Student: The target is a bacterial large polyvalent protein-associated domain-containing protein, or one domain of it: MDEIFHKTFTFAKQLAKGFYFGVWAKSPPQCPAFGGEVVHITREGWEHIIDDTARTRNDVLGRLFTLERAKKLLEEAAAFQDHRERTDLPQKVEYWMFEAVVAEVKIRVVVRSIAGGQKHFLSVVKKGTIEKELV

The starting binder is a nanobody, numbered sequentially along its chain: QVQLAESGGGLVQPGGSLRLSCSASGGLAGFIIVGWYRQAPGKQRELVASIINLISPVTNYADSVKGRFTISRDNVEKRVYLEMNNLKPEDTAVYYCNAVDSNGRYWGQGTQVTVSS

Here is the predicted structure of the unmutated complex.
């Protein structure tokens, strides 16, 4: 029934995990929007993306599909589009939101810092695609 | 709403070749997985070939078509192709394009491939 999709999903997740921990986490981006400060690629960011208690498998795939785009965005972005602080928590928590088109796909990336600590990648989500205009 | 369109089916002799093409109404840029399935009369639909478009395209083939069929994606023309070589009567089926994005899975209406003397 969905056996082919399940196998494909599992394989896609394995490929993405290899990139996330084997490539991206070992060469994390020096983000221009933060003056070249490193944005760390952590296990928490991975777990947030693959959290299937809150996400459908298609949603997880969409996020995994955009991981390499998120890397490119954080390496090149000169500015973030929003910055928010949670003041209702025991520790200061800050979020920076980036939104850009990368390789024909619009994505949103969120970076977080806790208690003024190191910034880390928290999430990526696909927001849309750039389609060929018809004549 | 995503609409997929297949083309390139037809009648061909055993040992012949066909090239199937698939396009999407909004282009292919947002699809994580694009592939081809086939269904012969009285049989279940089966995977023929797929491209998983993550870091680098990764292709996957049914054992029965390995070495004979090639799936490819053309980002300029925004199409996915299935090159079918050394066709056999057992390849006779309706061939369907399939695409997967963050919202769902989508199917074309199918194109008939008939391999017969």
């Amino acid at each position: 029934m969905d056996e082919i999709f399940h196998k494909t999903f599992t394989f896609a997740k394995q490929l993405a995990k290899g990139f996330y921990f084997g490539v991206w986490a070992k060469s994390p981006p020096q983000c221009p929007a933060f003056g070249g400060e490193v944005v760390h690629i952590t296990r928490e960011g991975w777990e947030h993306i693959i959290d299937d208690t809150a996400r459908t498998r298609n949603d997880v795939l969409g996020r995994l599909f955009t991981l390499e785009r998120a890397k490119k965005l954080l390496e090149e972005a000169a500015a973030f589009q929003d910055h928010r602080e949670r003041t209702d928590l025991p520790q200061k928590v800050e979020y920076w939101m980036f939104e850009a088109v990368v390789a024909e796909v619009k994505i949103r990336v969120v970076v977080r810092s806790i208690a003024g600590g190191q910034k880390h990648f928290l999430s990526v989500v696909k927001k849309g695609t750039i389609e060929k205009e018809l004549v | 709403q995503v609409q997929l369109a297949e083309s390139g089916g037809g009648l061909v002799q055993p040992g012949g070749s066909l090239r199937l093409s698939c396009s999407a109404s909004g282009g292919l840029a947002g699809f994580i997985i694009v592939g081809w399935y086939r269904q012969a009369p009285g049989k279940q639909r089966e995977l023929v070939a797929s491209i998983i478009n993550l870091i680098s395209p990764v292709t996957n083939y049914a054992d029965s078509v390995k070495g004979r069929f090639t799936i490819s994606r053309d980002n300029v023309e925004k199409r996915v192709y299935l090159e079918m070589n050394n066709l056999k009567p057992e390849d006779t089926a309706v061939y369907y394009c399939n695409a997967v994005d963050s919202n769902g899975r989508y199917w074309g209406q199918g194109t008939q491939v008939t391999v017969s003397s």

Where do they meet?

Tutor: On a helical face of the target, with hydrophobic I4, F5, F11, L61 and F65 and polar N58, E68 and R69, beside K126 on a strand. All structures and binding outcomes here are computed, not measured.

Student: The first candidate is R105L. This CDR3 arginine forms a salt bridge with target D2 and rests against F5. Does it retain, exceed or fall short of the starting design's binding?

Tutor: It retains it, by prediction, so the lead stands. Leucine keeps F5 but loses the salt bridge, and the pose shifts. That bridge seems dispensable.

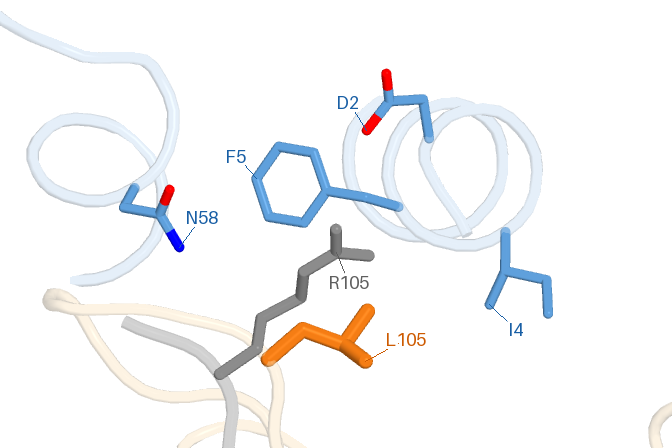
R105L near target D2, F5 and N58, with the old side chain gray, the new one orange and target residues blue. Only one of the repeated predictions is pictured each time, with dashes for its possible hydrogen bonds; the text counts only contacts that most of the models share.

Student: In CDR2, L54 nestles against target A12, L64 and F65. What is your verdict on L54A?

Tutor: Unfavourable; predicted binding goes down. Alanine only grazes target E68 and R69, and is probably too short to cover the hydrophobic patch.

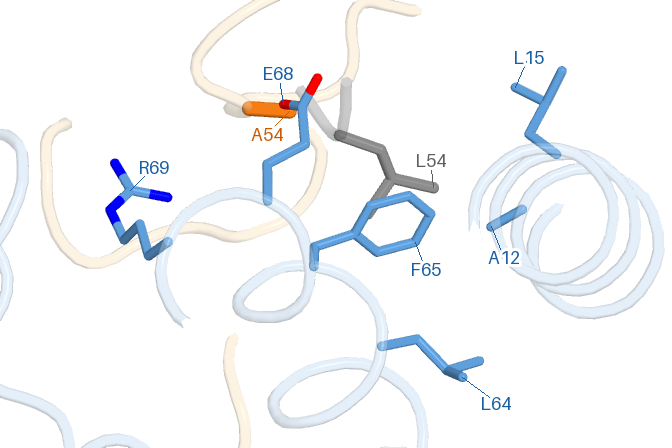
L54A near target A12, L64 and F65.

Student: Are G26P, I33Y, I55T and D101S tolerated together? G26 has no steady contact, I33 touches target T8, I55 touches F19 and E68, and D101's backbone hydrogen-bonds to N58.

Tutor: No, predicted affinity falls sharply. No reliable pose emerges, and no single change can be blamed.

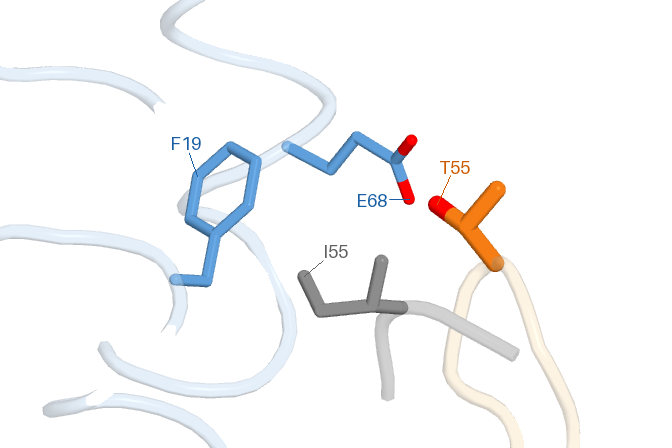
I55T, overlaid on the earlier pose, with target F19 and E68.

Student: S102 in CDR3 only brushes target N58, D59, G62 and K126. How does S102D compare with the current lead?

Tutor: It exceeds it in predicted binding and becomes the lead. Aspartate lies against target K126 and forms a salt bridge, so charge pairing likely explains the gain.

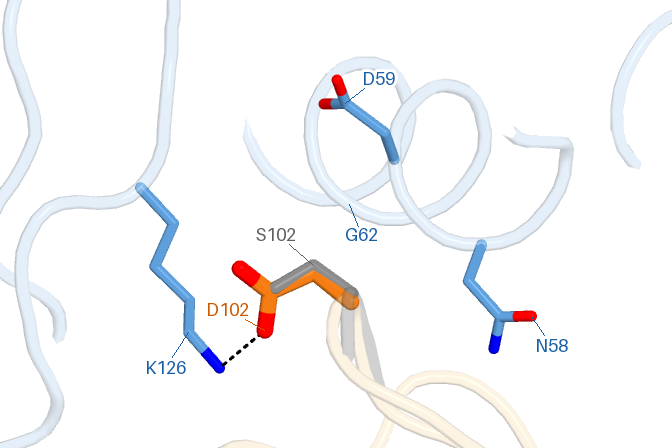
S102D near target N58, D59 and K126.

Student: How would you judge D102Y, replacing that partner of target K126?

Tutor: Very unfavourable; computed binding plunges, with no dependable pose. Serine also lacks the charge yet docks, so tyrosine's bulk is probably part of the trouble.

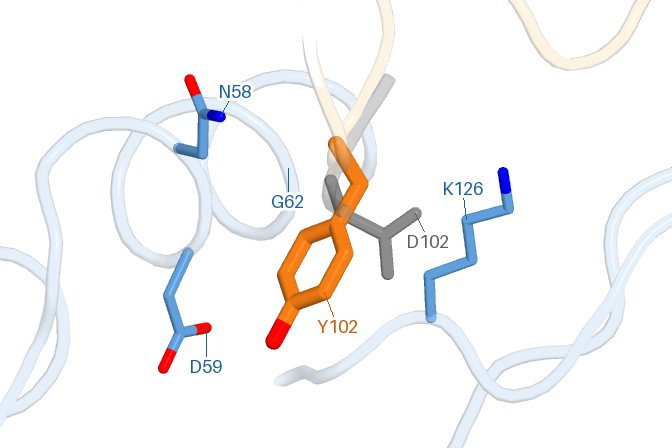
D102Y near target D59, G62 and K126.

Student: Next door, D101 bonds through its backbone to target N58. Can it become D101Y without losing affinity?

Tutor: No, the predicted loss is large, and the binder's placement is uncertain. Aspartate may support the loop's shape in a way tyrosine cannot.

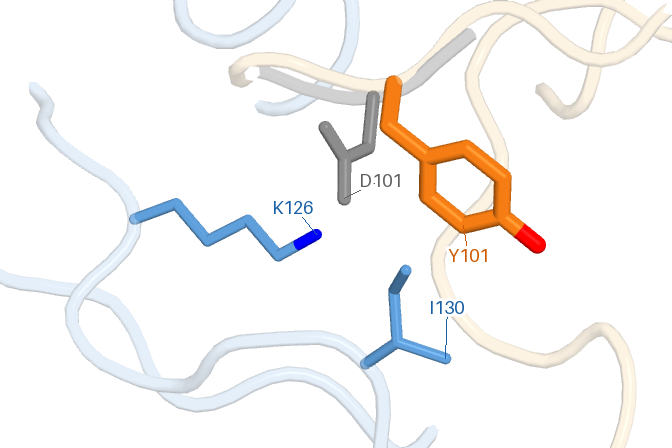
D101Y with target K126 and I130.

Student: R105 still pairs with target D2 and touches F5. Does R105N match, beat or trail the current lead?

Tutor: It beats it in the prediction and is carried forward. Asparagine keeps F5 and hydrogen-bonds to target N58, while framework Y37 and R45 reach target T8 and I4. These polar and framework contacts plausibly outweigh the lost salt bridge.

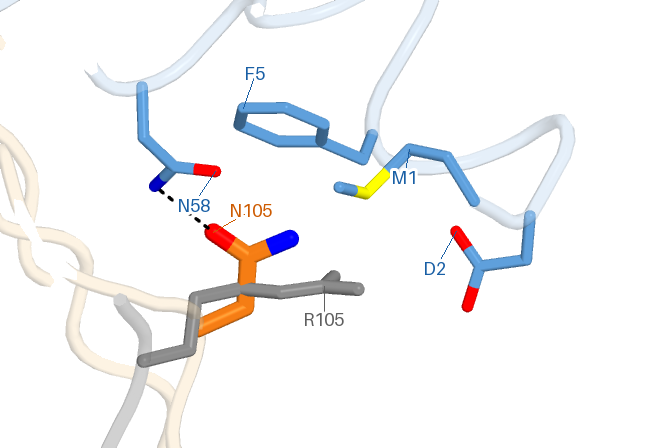
R105N near target D2, F5 and N58.

Student: And the verdict on N105I, where asparagine meets target F5 and N58?

Tutor: Unfavourable; modelled binding drops. Isoleucine keeps F5, but the pose shifts, losing the N58 bond and those framework contacts. As with leucine, hydrophobic contact alone seems to offer less than asparagine does.

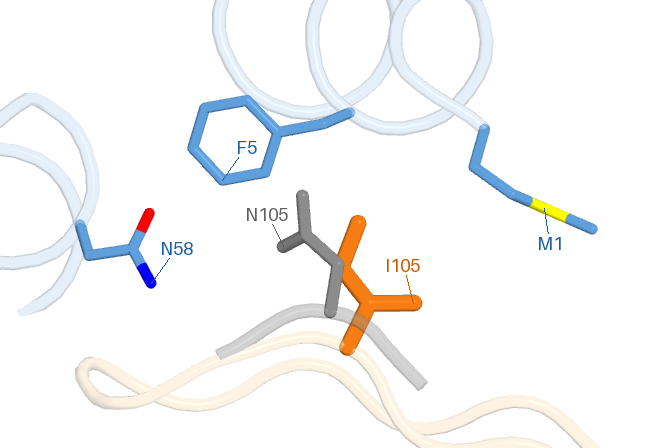
N105I near target M1, F5 and N58.

Student: I52 in CDR2 sits against target F11, A12 and L15. Is I52P tolerated?

Tutor: Yes, and predicted affinity improves greatly, making this the current lead. The pose shifts: proline meets target F65, binder I33 reaches F11, and binder G30's backbone bonds to K126, although L54 and I55 lose some packing. Proline restricts the backbone, perhaps favouring a better-fitting loop shape.

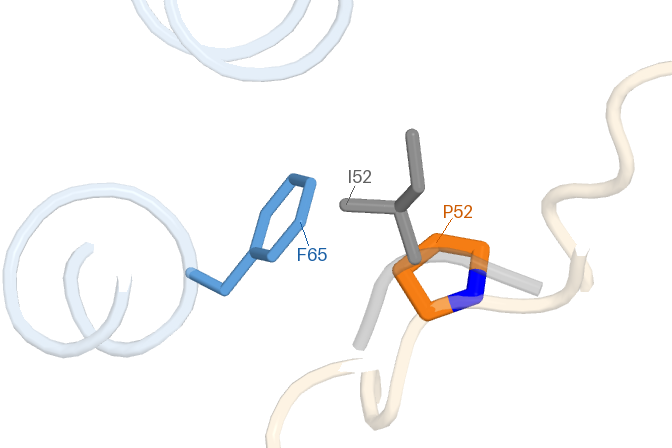
I52P with target F65, the old binder overlaid on the new pose.

Student: D101 still has its backbone bond to target N58. Does D101G retain, exceed or fall short of the lead's binding?

Tutor: It falls far short, as predicted. Glycine keeps that bond, but binder G104 loses its own to N58, and binder V100 trades target L61 for F5. Since tyrosine also fares badly, aspartate itself may organize CDR3.

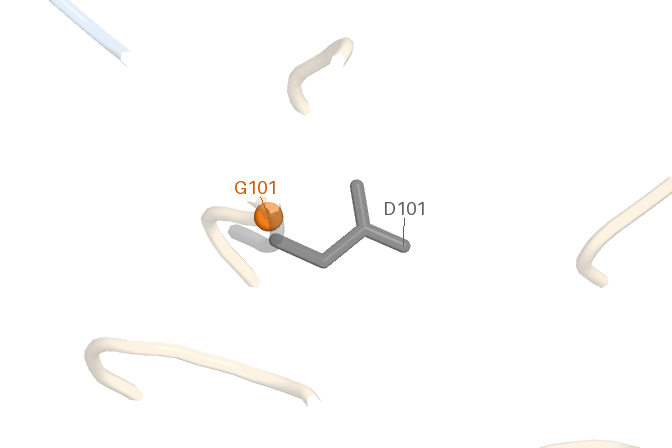
D101G, with no target residue close enough to be drawn.

Student: I55 now touches target E68, R69 and A103, and its backbone bonds to E68. What about I55P?

Tutor: Strongly unfavourable; expected binding goes down, and no convincing pose remains. Proline has no backbone NH to donate, which probably costs the E68 bond.

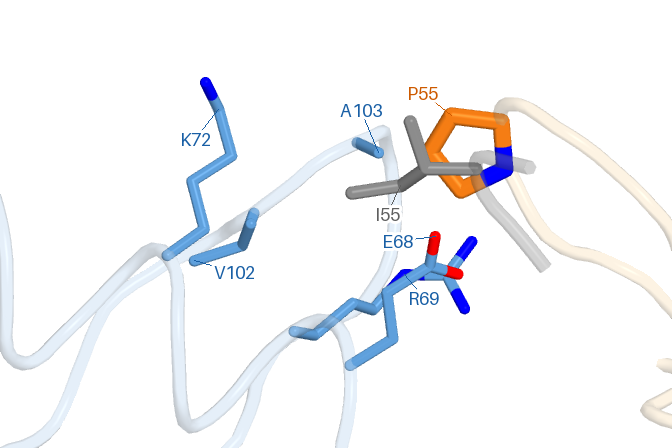
I55P, overlaid on the earlier pose, with target E68, R69 and A103.

Student: N53 hydrogen-bonds to target R69 through both backbone and side chain. Does affinity survive N53G?

Tutor: No, the computed loss is large. The backbone bond remains, but the side-chain bond goes, as does a bond from binder S56 to target E68. The amide likely helps anchor CDR2.

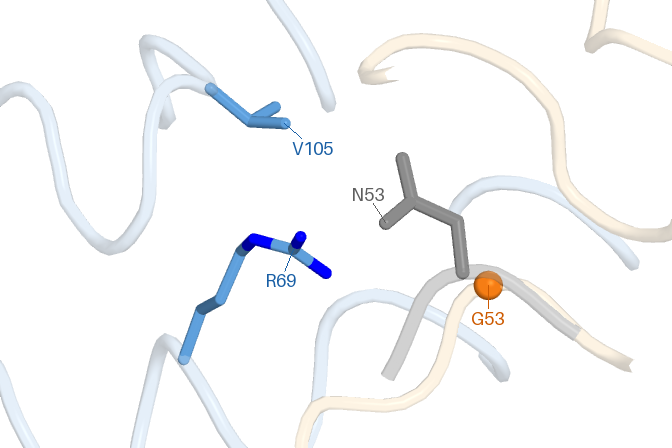
N53G near target R69 and V105.

Student: Consider G30Q, I32V, I33W and N103Q together. G30's backbone bonds to target K126, I32 touches L61, G62 and F65, I33 touches T8, F11 and F65, and N103 skims N58. Better, level or worse?

Tutor: Worse in predicted binding. Valine keeps only F65, the other changed positions keep their partners, and binder V58 leaves target L15. Thinner packing may contribute, but the changes cannot be separated.

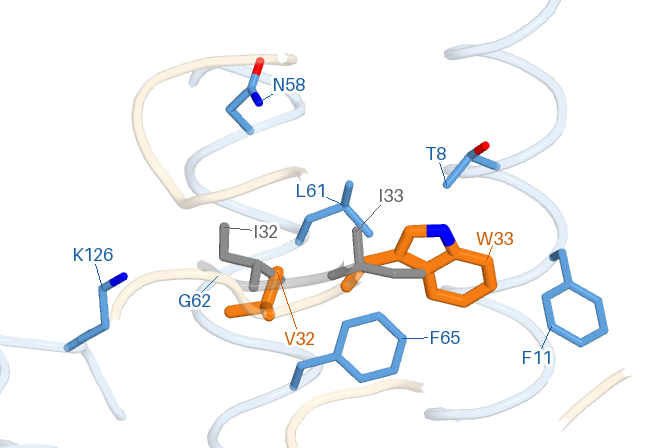
I32V and I33W near target T8, F11, L61 and F65.

Student: What verdict does N53E get, given asparagine's hydrogen bonds to target R69?

Tutor: Very unfavourable; predicted binding falls. Despite its opposite charge, glutamate hardly reaches R69, and binder G30 loses its bond to target K126. Together with glycine, this suggests asparagine's precise geometry matters more than charge.

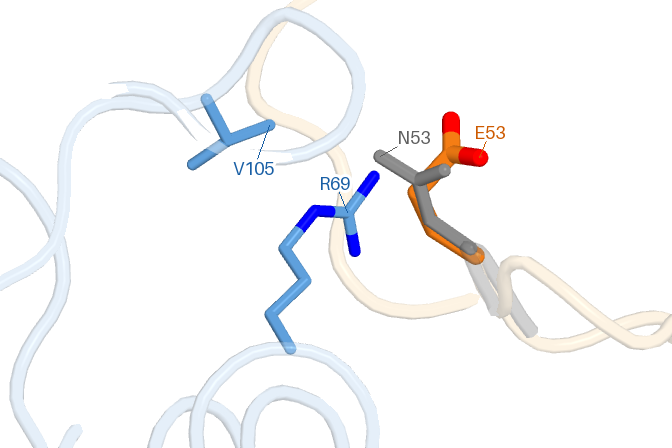
N53E near target R69 and V105.

Student: Are F31I, I32S, S56N and N103D tolerated together? F31 has no steady contact, I32 covers target L61, G62 and F65, S56 bonds to E68 by backbone and side chain, and N103 skims N58.

Tutor: Yes, and modelled affinity even improves, so this takes the lead. S32 hydrogen-bonds to target K126, which I31 brushes. N56 keeps the E68 bonds, and D103 still skims N58. The new K126 bond may help, despite binder D102 now nearing like-charged target D59, but no change earns the credit alone.

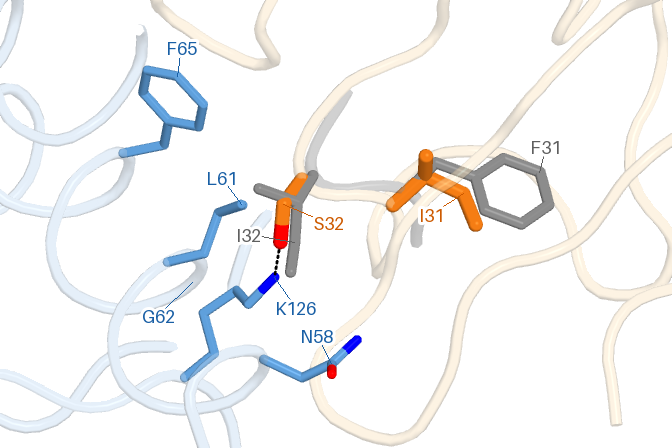
I32S and F31I near target L61, F65 and K126.

Student: Which design is best overall?

Tutor: That one, carrying F31I, I32S, I52P, S56N, S102D, N103D and R105N. Its interface is confidently modelled, and it is predicted to bind far better than the start: QVQLAESGGGLVQPGGSLRLSCSASGGLAGISIVGWYRQAPGKQRELVASIPNLINPVTNYADSVKGRFTISRDNVEKRVYLEMNNLKPEDTAVYYCNAVDDDGNYWGQGTQVTVSS

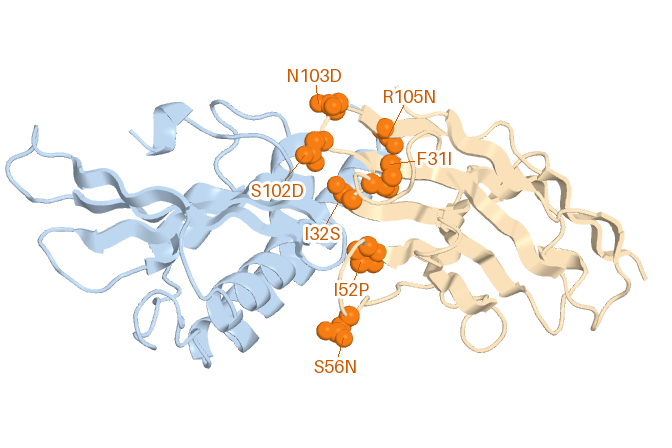
The final complex, with the target pale blue, the binder pale orange and side chains that differ from the start as orange spheres.

Student: So what does this target want from a binder?

Tutor: The predictions favour a hydrophobic centre with well-placed polar partners around it. Binder I33, P52 and L54 cover target F65, with proline at 52 bringing the largest gain. Binder N53 holds target R69, while I55 and N56 bond to E68. Target K126 takes a salt bridge from binder D102 and hydrogen bonds from G30 and S32. The backbones of binder D101 and G104 hold target N58, and the framework covers I4. Asparagine is the best residue tried at 105, though it has no steady contact in the final pose.

The predictions argue against alanine at 54, proline at 55, tyrosine at 102, and glycine or tyrosine at 101. At 53, keep asparagine: neither glycine nor a seemingly complementary glutamate stands in for it.